# Substitutions in a nanobody designed against a HotDog domain protein

The target was an acyl-CoA thioesterase-like N-terminal HotDog domain-containing protein from Pseudomonadota.

Target sequence: MTDENVRDEFHYLLKSSPFAAWLGIRVLNIANGLETVLPFQEKNLGNIHIRSLHGGIISSAMECSAGLLASQLHNQTSLQKPASIFVSYLRSTKDTALNIQATPTKLGNRLSFFKVDAWQEKRDELVATAIITFRRPSEGIIE

Starting nanobody (VHH), numbered sequentially along the chain: DVQLQASGGGSVQAGGSLRLSCVASQNTSQLPMMGWYRQVPGSQRERVALIYGDLPYEAGSVEGRFTISRDNAKNSIYLQMNNLKPEDSAVYYCRAFNNKSYWGQGTQVTVSS

The predicted pose of the binder on its target:
């Protein structure tokens, strides 16, 4: 791997998934976990009256963000799908961007574990949090 | 920008051990992702180990033989290489990830049968 720009590696992974591309997640920072943002779009609304984000959009954005980091740490060229997702919705959302931070908590022999936090205006007022796991990819043909 | 200096390469017989060191010019507590890569002439660099914070991840091809570690007090990461094989012969590079990727100078490892 000769790429000197780490953000390009994540952008390549995003392009490998039509769903992630459709969501429109943007990578912001890797110095403190993986920080991403889902810009607001009208398609993200789950309730058109109160204009809150759809729960499925929130969980999908969190999944894709954790998948980006997992794929990078697992040295994959395409976006990994999770083995499990556990999401807690903590606060109602607004029709604004969703900020997301994914952090690895364990890189195991079989599973890797990620804590994922999502917020809108204030980092300490989370709208959702998740634990997402990914299988360690098989390296069956190494030799 | 971050400057990385790798050292510790050399020539050893198969079955031997080497310890590579990589010293960074800035505080490595601010470089959560760091790793070791190796390259044989004519091939792409391959990752042999990554460390995120204190979470190590070694490639399957070196599992059980190589161990990556971090010492932020010395602004360094290390690669302990045991039970070396001729196929481990390569130039080894350290890498640090911030919003940009930084590479150290290579250090040659040569394992003779």

All structures and binding outcomes described here were predicted by computation, not measured.

1. The first candidate carried S101N in the nanobody's CDR3, and predicted binding was essentially unchanged. S101 had rested against E4 near the target's N-terminus, with a hydrogen bond joining their backbones. The asparagine gave up these contacts and hydrogen-bonded to target E9 instead, an exchange that appeared to be roughly even. The starting design remained the parent sequence, the one on which the next candidate was built.

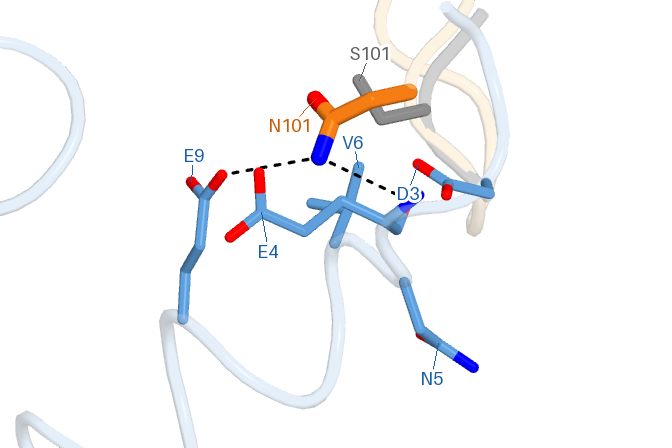
S101N near target E4 and E9, with the old side chain in gray, the new one in orange and target residues in blue. In every panel, a dashed line is a polar contact in that particular model; the text counts only contacts that most of the models share.

2. With N99Y, also in CDR3, predicted binding was reduced. N99 had lain against target N29 and hydrogen-bonded to the backbone of target I30. Tyrosine kept neither contact and formed a backbone hydrogen bond with target V6, while binder L55 lost contact with target K106. The large ring may have been a poor substitute for a compact amide at this site. The substitution was discarded.

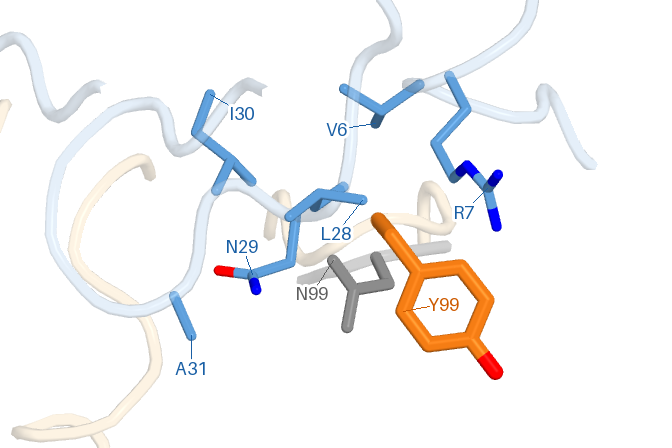
N99Y with target V6, N29 and I30.

3. L55F/S101D, pairing substitutions in CDR2 and CDR3, reduced predicted binding. F55 covered the same stretch of target strand as the leucine, P104 to L107. D101 lost the backbone hydrogen bond to target E4 and only grazed target N5. New contacts from binder P32, Y52 and F97 to target I30 did not compensate. A carboxylate near the acidic target N-terminus was a plausible liability, but the effects of the two substitutions could not be separated. Neither was kept.

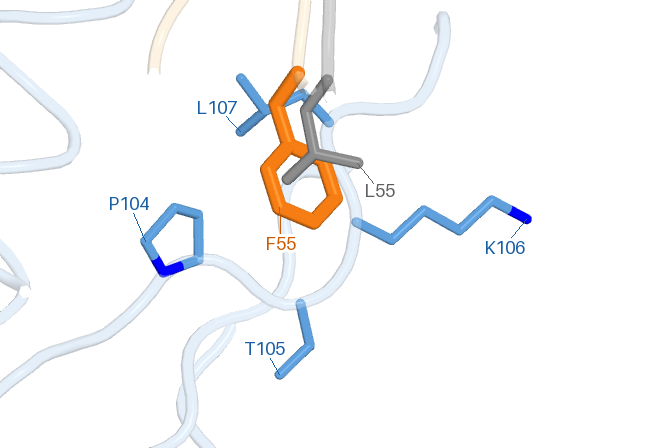
L55F beside target P104, T105, K106 and L107.

4. Predicted binding was reduced by P32Y in CDR1. The proline had sat against A31 in a target loop, whereas tyrosine made only glancing contact with target A31 and N32. Binder M33 also lost contact with target I30, and binder R47 with target N75. Exchanging a compact, rigid residue for a large aromatic one may have disturbed the seating of CDR1. The parent sequence was retained.

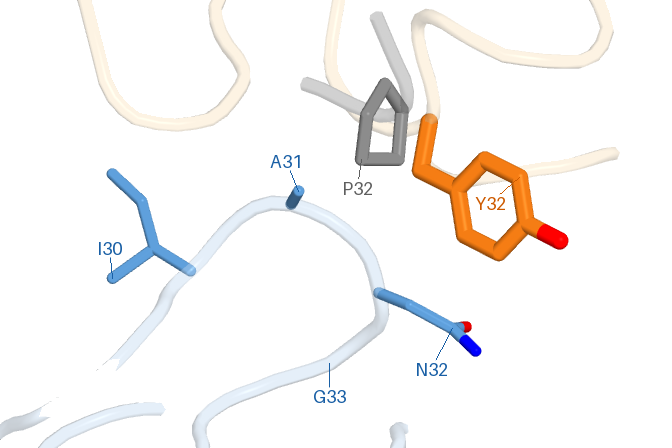
P32Y beside the target loop from I30 to G33.

5. The CDR3 substitution S101A improved predicted binding. Alanine preserved both the close contact and the backbone hydrogen bond with target E4, so the serine hydroxyl was evidently dispensable. Nearby, binder F97 gained contacts with target N5, E9 and I30. The smaller side chain, which also lacks a polar group to desolvate, may have let the loop settle more easily against the target. This candidate became the parent sequence.

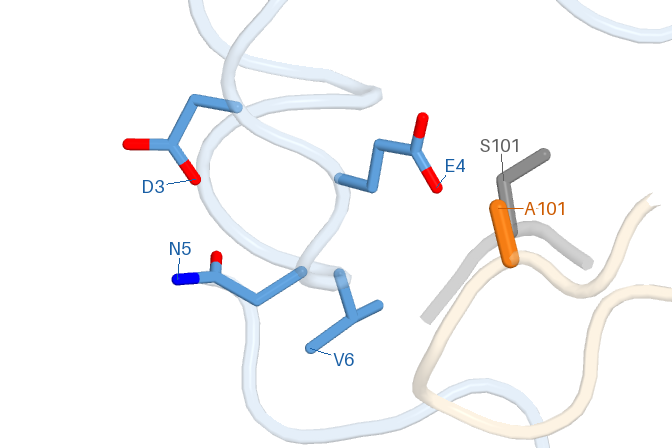
S101A beside target residues D3 to V6.

6. For L50F/A101Y, in CDR2 and CDR3, predicted binding was greatly reduced. F50 kept the leucine's contact with target L73 and reached L107 as well. Y101 lay against target E4, V6 and E9 and hydrogen-bonded to E9 and Q72, but lost the backbone bond to E4. Elsewhere, binder Y37 and E63 gained contacts with target I142 and N109, respectively. However, binder R47 lost its hydrogen bond to target Q72 and its contact with N75, and binder Y57 parted from target H74. The added bulk may have shifted the nanobody on the target, although neither substitution could be singled out. Both were dropped.

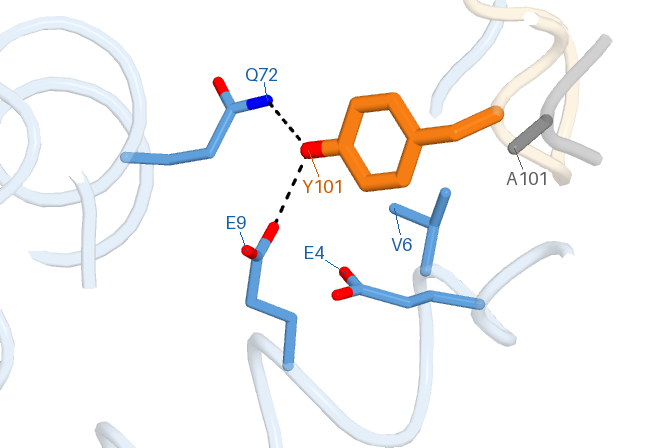
A101Y with target E4, V6, E9 and Q72.

7. M33S/A101H, in CDR1 and CDR3, greatly reduced predicted binding. M33 had made a hydrophobic contact with target I30, and the short serine made no lasting contact at all. H101 touched target E4 and E9 and hydrogen-bonded to E9, but lacked alanine's backbone bond to E4. The salt bridge from binder R95 to target E9 also disappeared, and binder F97 traded target N5 and E9 for Q72. Lost hydrophobic contact, crowding around target E9, or both could have been responsible. The parent sequence stayed as it was.

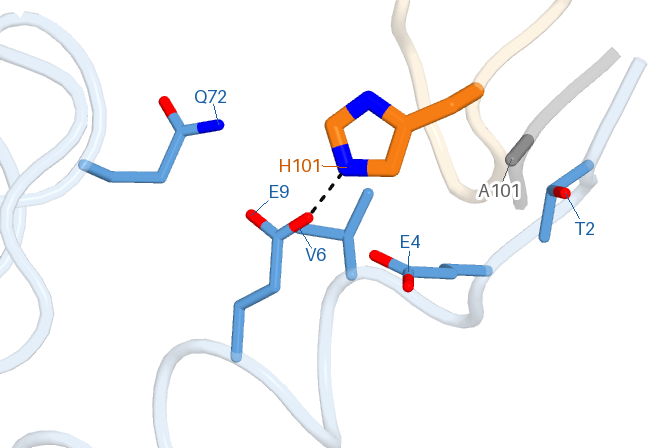
A101H with target E4, V6, E9 and Q72.

8. Y57I in CDR2 left predicted binding about the same. The tyrosine had contacted target H74, L107 and R136 and hydrogen-bonded to R136. Isoleucine stayed against L107 and R136 but gave up H74 and the hydrogen bond, and binder P32 lost contact with target A31. This suggested that a branched hydrocarbon could supply much of what the ring contributed. The substitution was not carried forward.

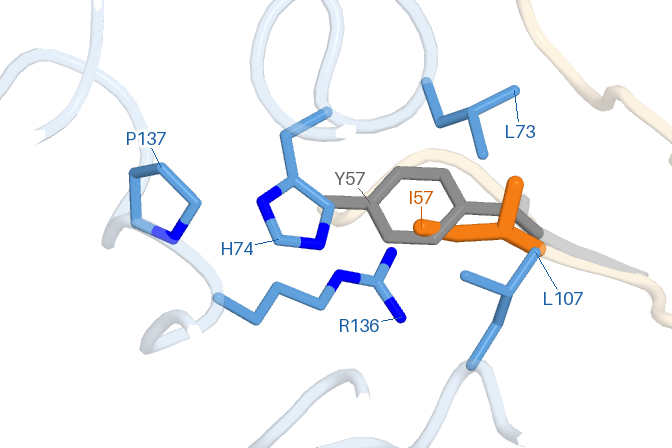
Y57I with target H74, L107 and R136.

9. Predicted binding was improved by G53L/K100Y, in CDR2 and CDR3. G53 had no steady contact with the target, and leucine merely brushed target A31 to G33, T103 and P104. Y100, like the lysine before it, only skimmed target E4. The clearer changes lay in neighboring binder residues: P32 gained contact with target I30, and Y52 gained contact with target L69 and a hydrogen bond to the I30 backbone. Meanwhile, binder N99 released target N29 and I30. The benefit may therefore have been indirect, and it could not be assigned to either substitution alone. Both entered the parent sequence.

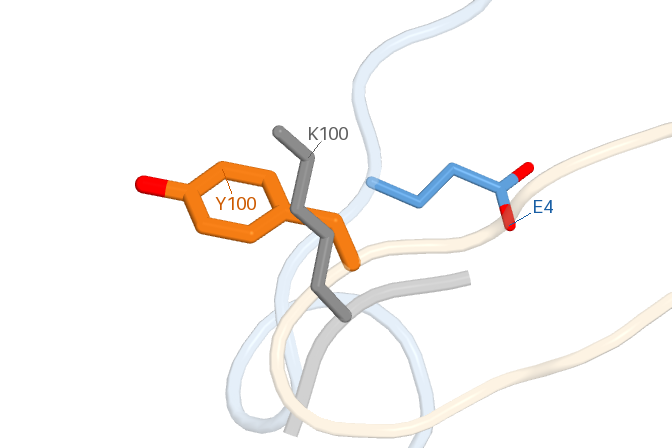
K100Y near target E4.

10. When Y52H was introduced in CDR2, predicted binding was greatly reduced. Y52 had nestled among target I30, L69, L73 and P104 while hydrogen-bonding to the backbones of I30 and G33. With histidine, the nanobody could not be placed reliably on the target, so no new contacts could be assigned. The smaller, more polar ring probably could not both fill this hydrophobic site and reach the backbone groups. Tyrosine was retained.

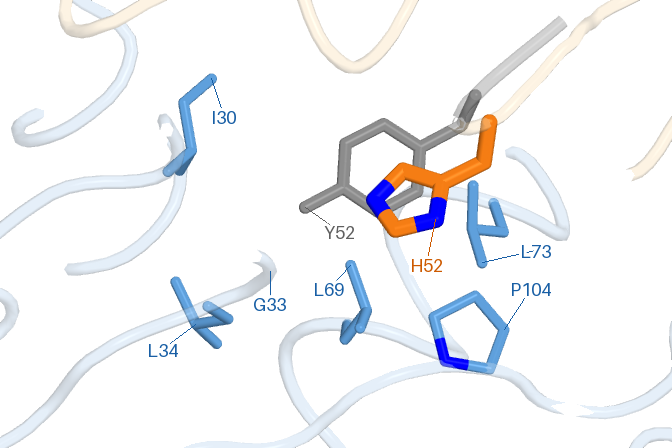
Y52H with target I30, G33, L69, L73 and P104.

11. R95Q in CDR3 reduced predicted binding. In the current parent sequence, R95 formed salt bridges with target E4 and E9. The shorter, neutral glutamine made no persistent contact, and binder A101 no longer rested against target E4. The result was consistent with these glutamates favoring a long, positively charged partner. Arginine was kept.

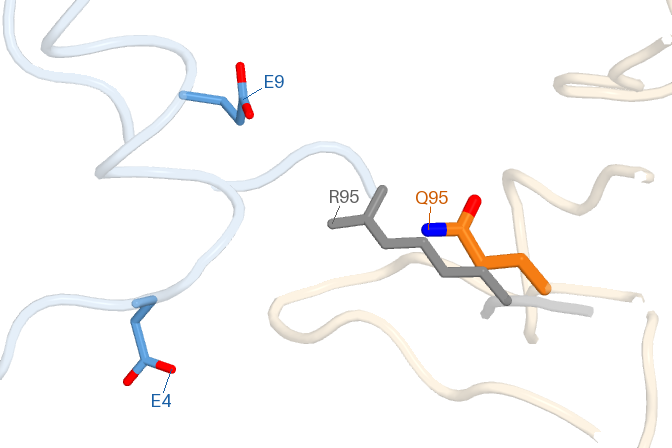
R95Q with target E4 and E9.

12. With Y57S in CDR2, predicted binding was sharply reduced. Serine still touched target L107 and hydrogen-bonded to R136, but lost the tyrosine's nonpolar contact with H74 and R136. Binder Y52 also lost its bond to the target I30 backbone, and binder Y100 replaced A101 against the side of target E4. Isoleucine had been tolerated at position 57 without any hydrogen bond, albeit in an earlier parent sequence, so hydrophobic bulk appeared to matter more than that bond. The candidate was set aside.

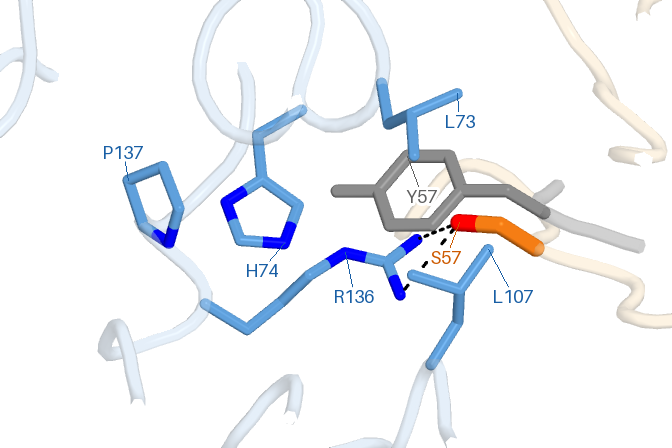
Y57S with target H74, L107 and R136.

13. Y52N/Y100R, in CDR2 and CDR3, greatly reduced predicted binding. The modelled complex was too uncertain to define contacts for either new residue. Y100 had only skimmed target E4, whereas Y52 had occupied the hydrophobic site formed by target I30, L69, L73 and P104. Given the similar outcome with Y52H, loss of Y52 was the likelier cause, although a contribution from R100 could not be excluded. Neither substitution was adopted.

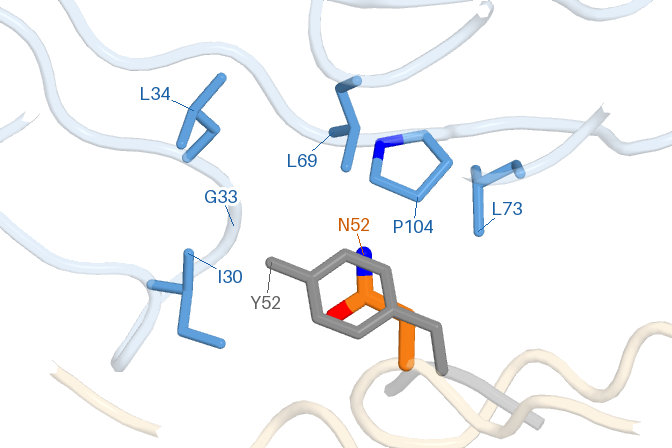
Y52N with target I30, G33, L69, L73 and P104.

14. The CDR2 and CDR3 pair E58Q/Y100W left predicted binding greatly reduced. Q58 preserved the glutamate's backbone hydrogen bond to target R136. W100 made fuller contact than the tyrosine, lying against target E4 and N5, and binder E63 gained a salt bridge with target R136. These contacts did not explain the decline, and neither substitution was tested alone. The parent sequence was again retained.

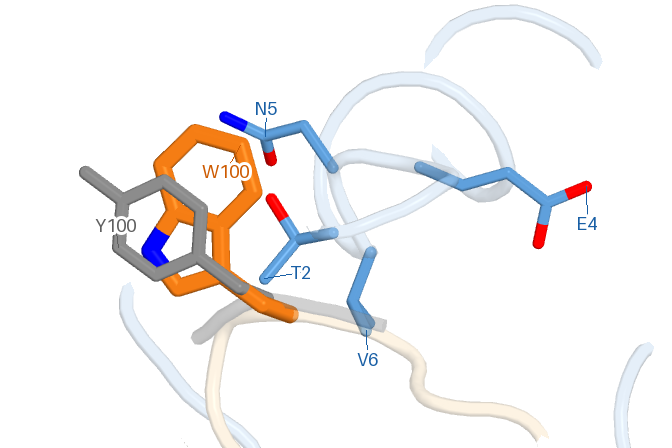
Y100W with target E4, N5 and V6.

15. F97A in CDR3 improved predicted binding. The phenylalanine had pressed against target V6, E9 and I30, whereas alanine only lightly touched V6 and I30. Binder A101 also stopped resting against target E4, though their backbone hydrogen bond remained. The lost contacts did not account for the improvement. One possibility was that removing the ring gave CDR3 room to adjust, since in the resulting complex binder N99, Y100 and W103 engaged target V6, N5 and E4, respectively. The substitution was kept.

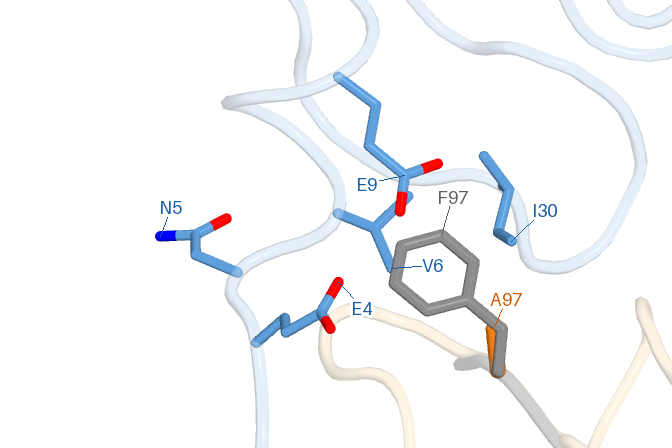
F97A with target E4, V6, E9 and I30.

The best design overall carried G53L/F97A/K100Y/S101A. Its predicted binding was greatly improved over the starting nanobody, and its interface was modelled with confidence.

Final sequence: DVQLQASGGGSVQAGGSLRLSCVASQNTSQLPMMGWYRQVPGSQRERVALIYLDLPYEAGSVEGRFTISRDNAKNSIYLQMNNLKPEDSAVYYCRAANNYAYWGQGTQVTVSS

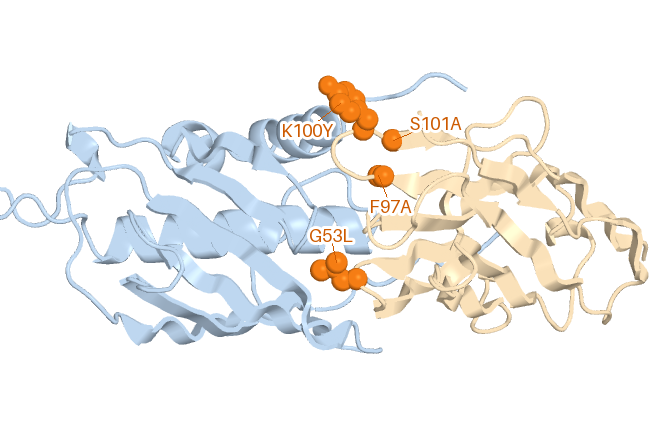
The final complex, with the target in pale blue, the nanobody in pale orange and the side chains that differ from the start as orange spheres.

Taken together, the predictions favored a nanobody that covered the target's hydrophobic surface with CDR2. Tyrosine at binder position 52 appeared central, filling the site among target I30, L69, L73 and P104 while hydrogen-bonding to the adjacent loop backbone. Position 57 called for a sizeable hydrophobic side chain, tyrosine or isoleucine, against target L107 and R136. Binder P32, M33, L50 and L55 completed this surface, although only P32 was tested on its own. Hydrogen bonds from binder R47 to the backbone of target Q72 and L73, and from the binder backbone at E58 and G60 to target R136 and E139, added polar support.

At the target's acidic N-terminus, the predictions favored arginine at binder position 95 to pair with target E4 and E9, and alanine at positions 97 and 101. Asparagine was preferred to tyrosine at position 99, and L53 and Y100 were supported only as a pair. The changes to avoid were smaller polar residues at 52 or 57, loss of the charge at 95, and tyrosine at 32 or 99. Aspartate, histidine and tyrosine at 101 also warranted caution, though each was tested only alongside another substitution. Additional contacts were not in themselves a reliable sign of better predicted binding to this target.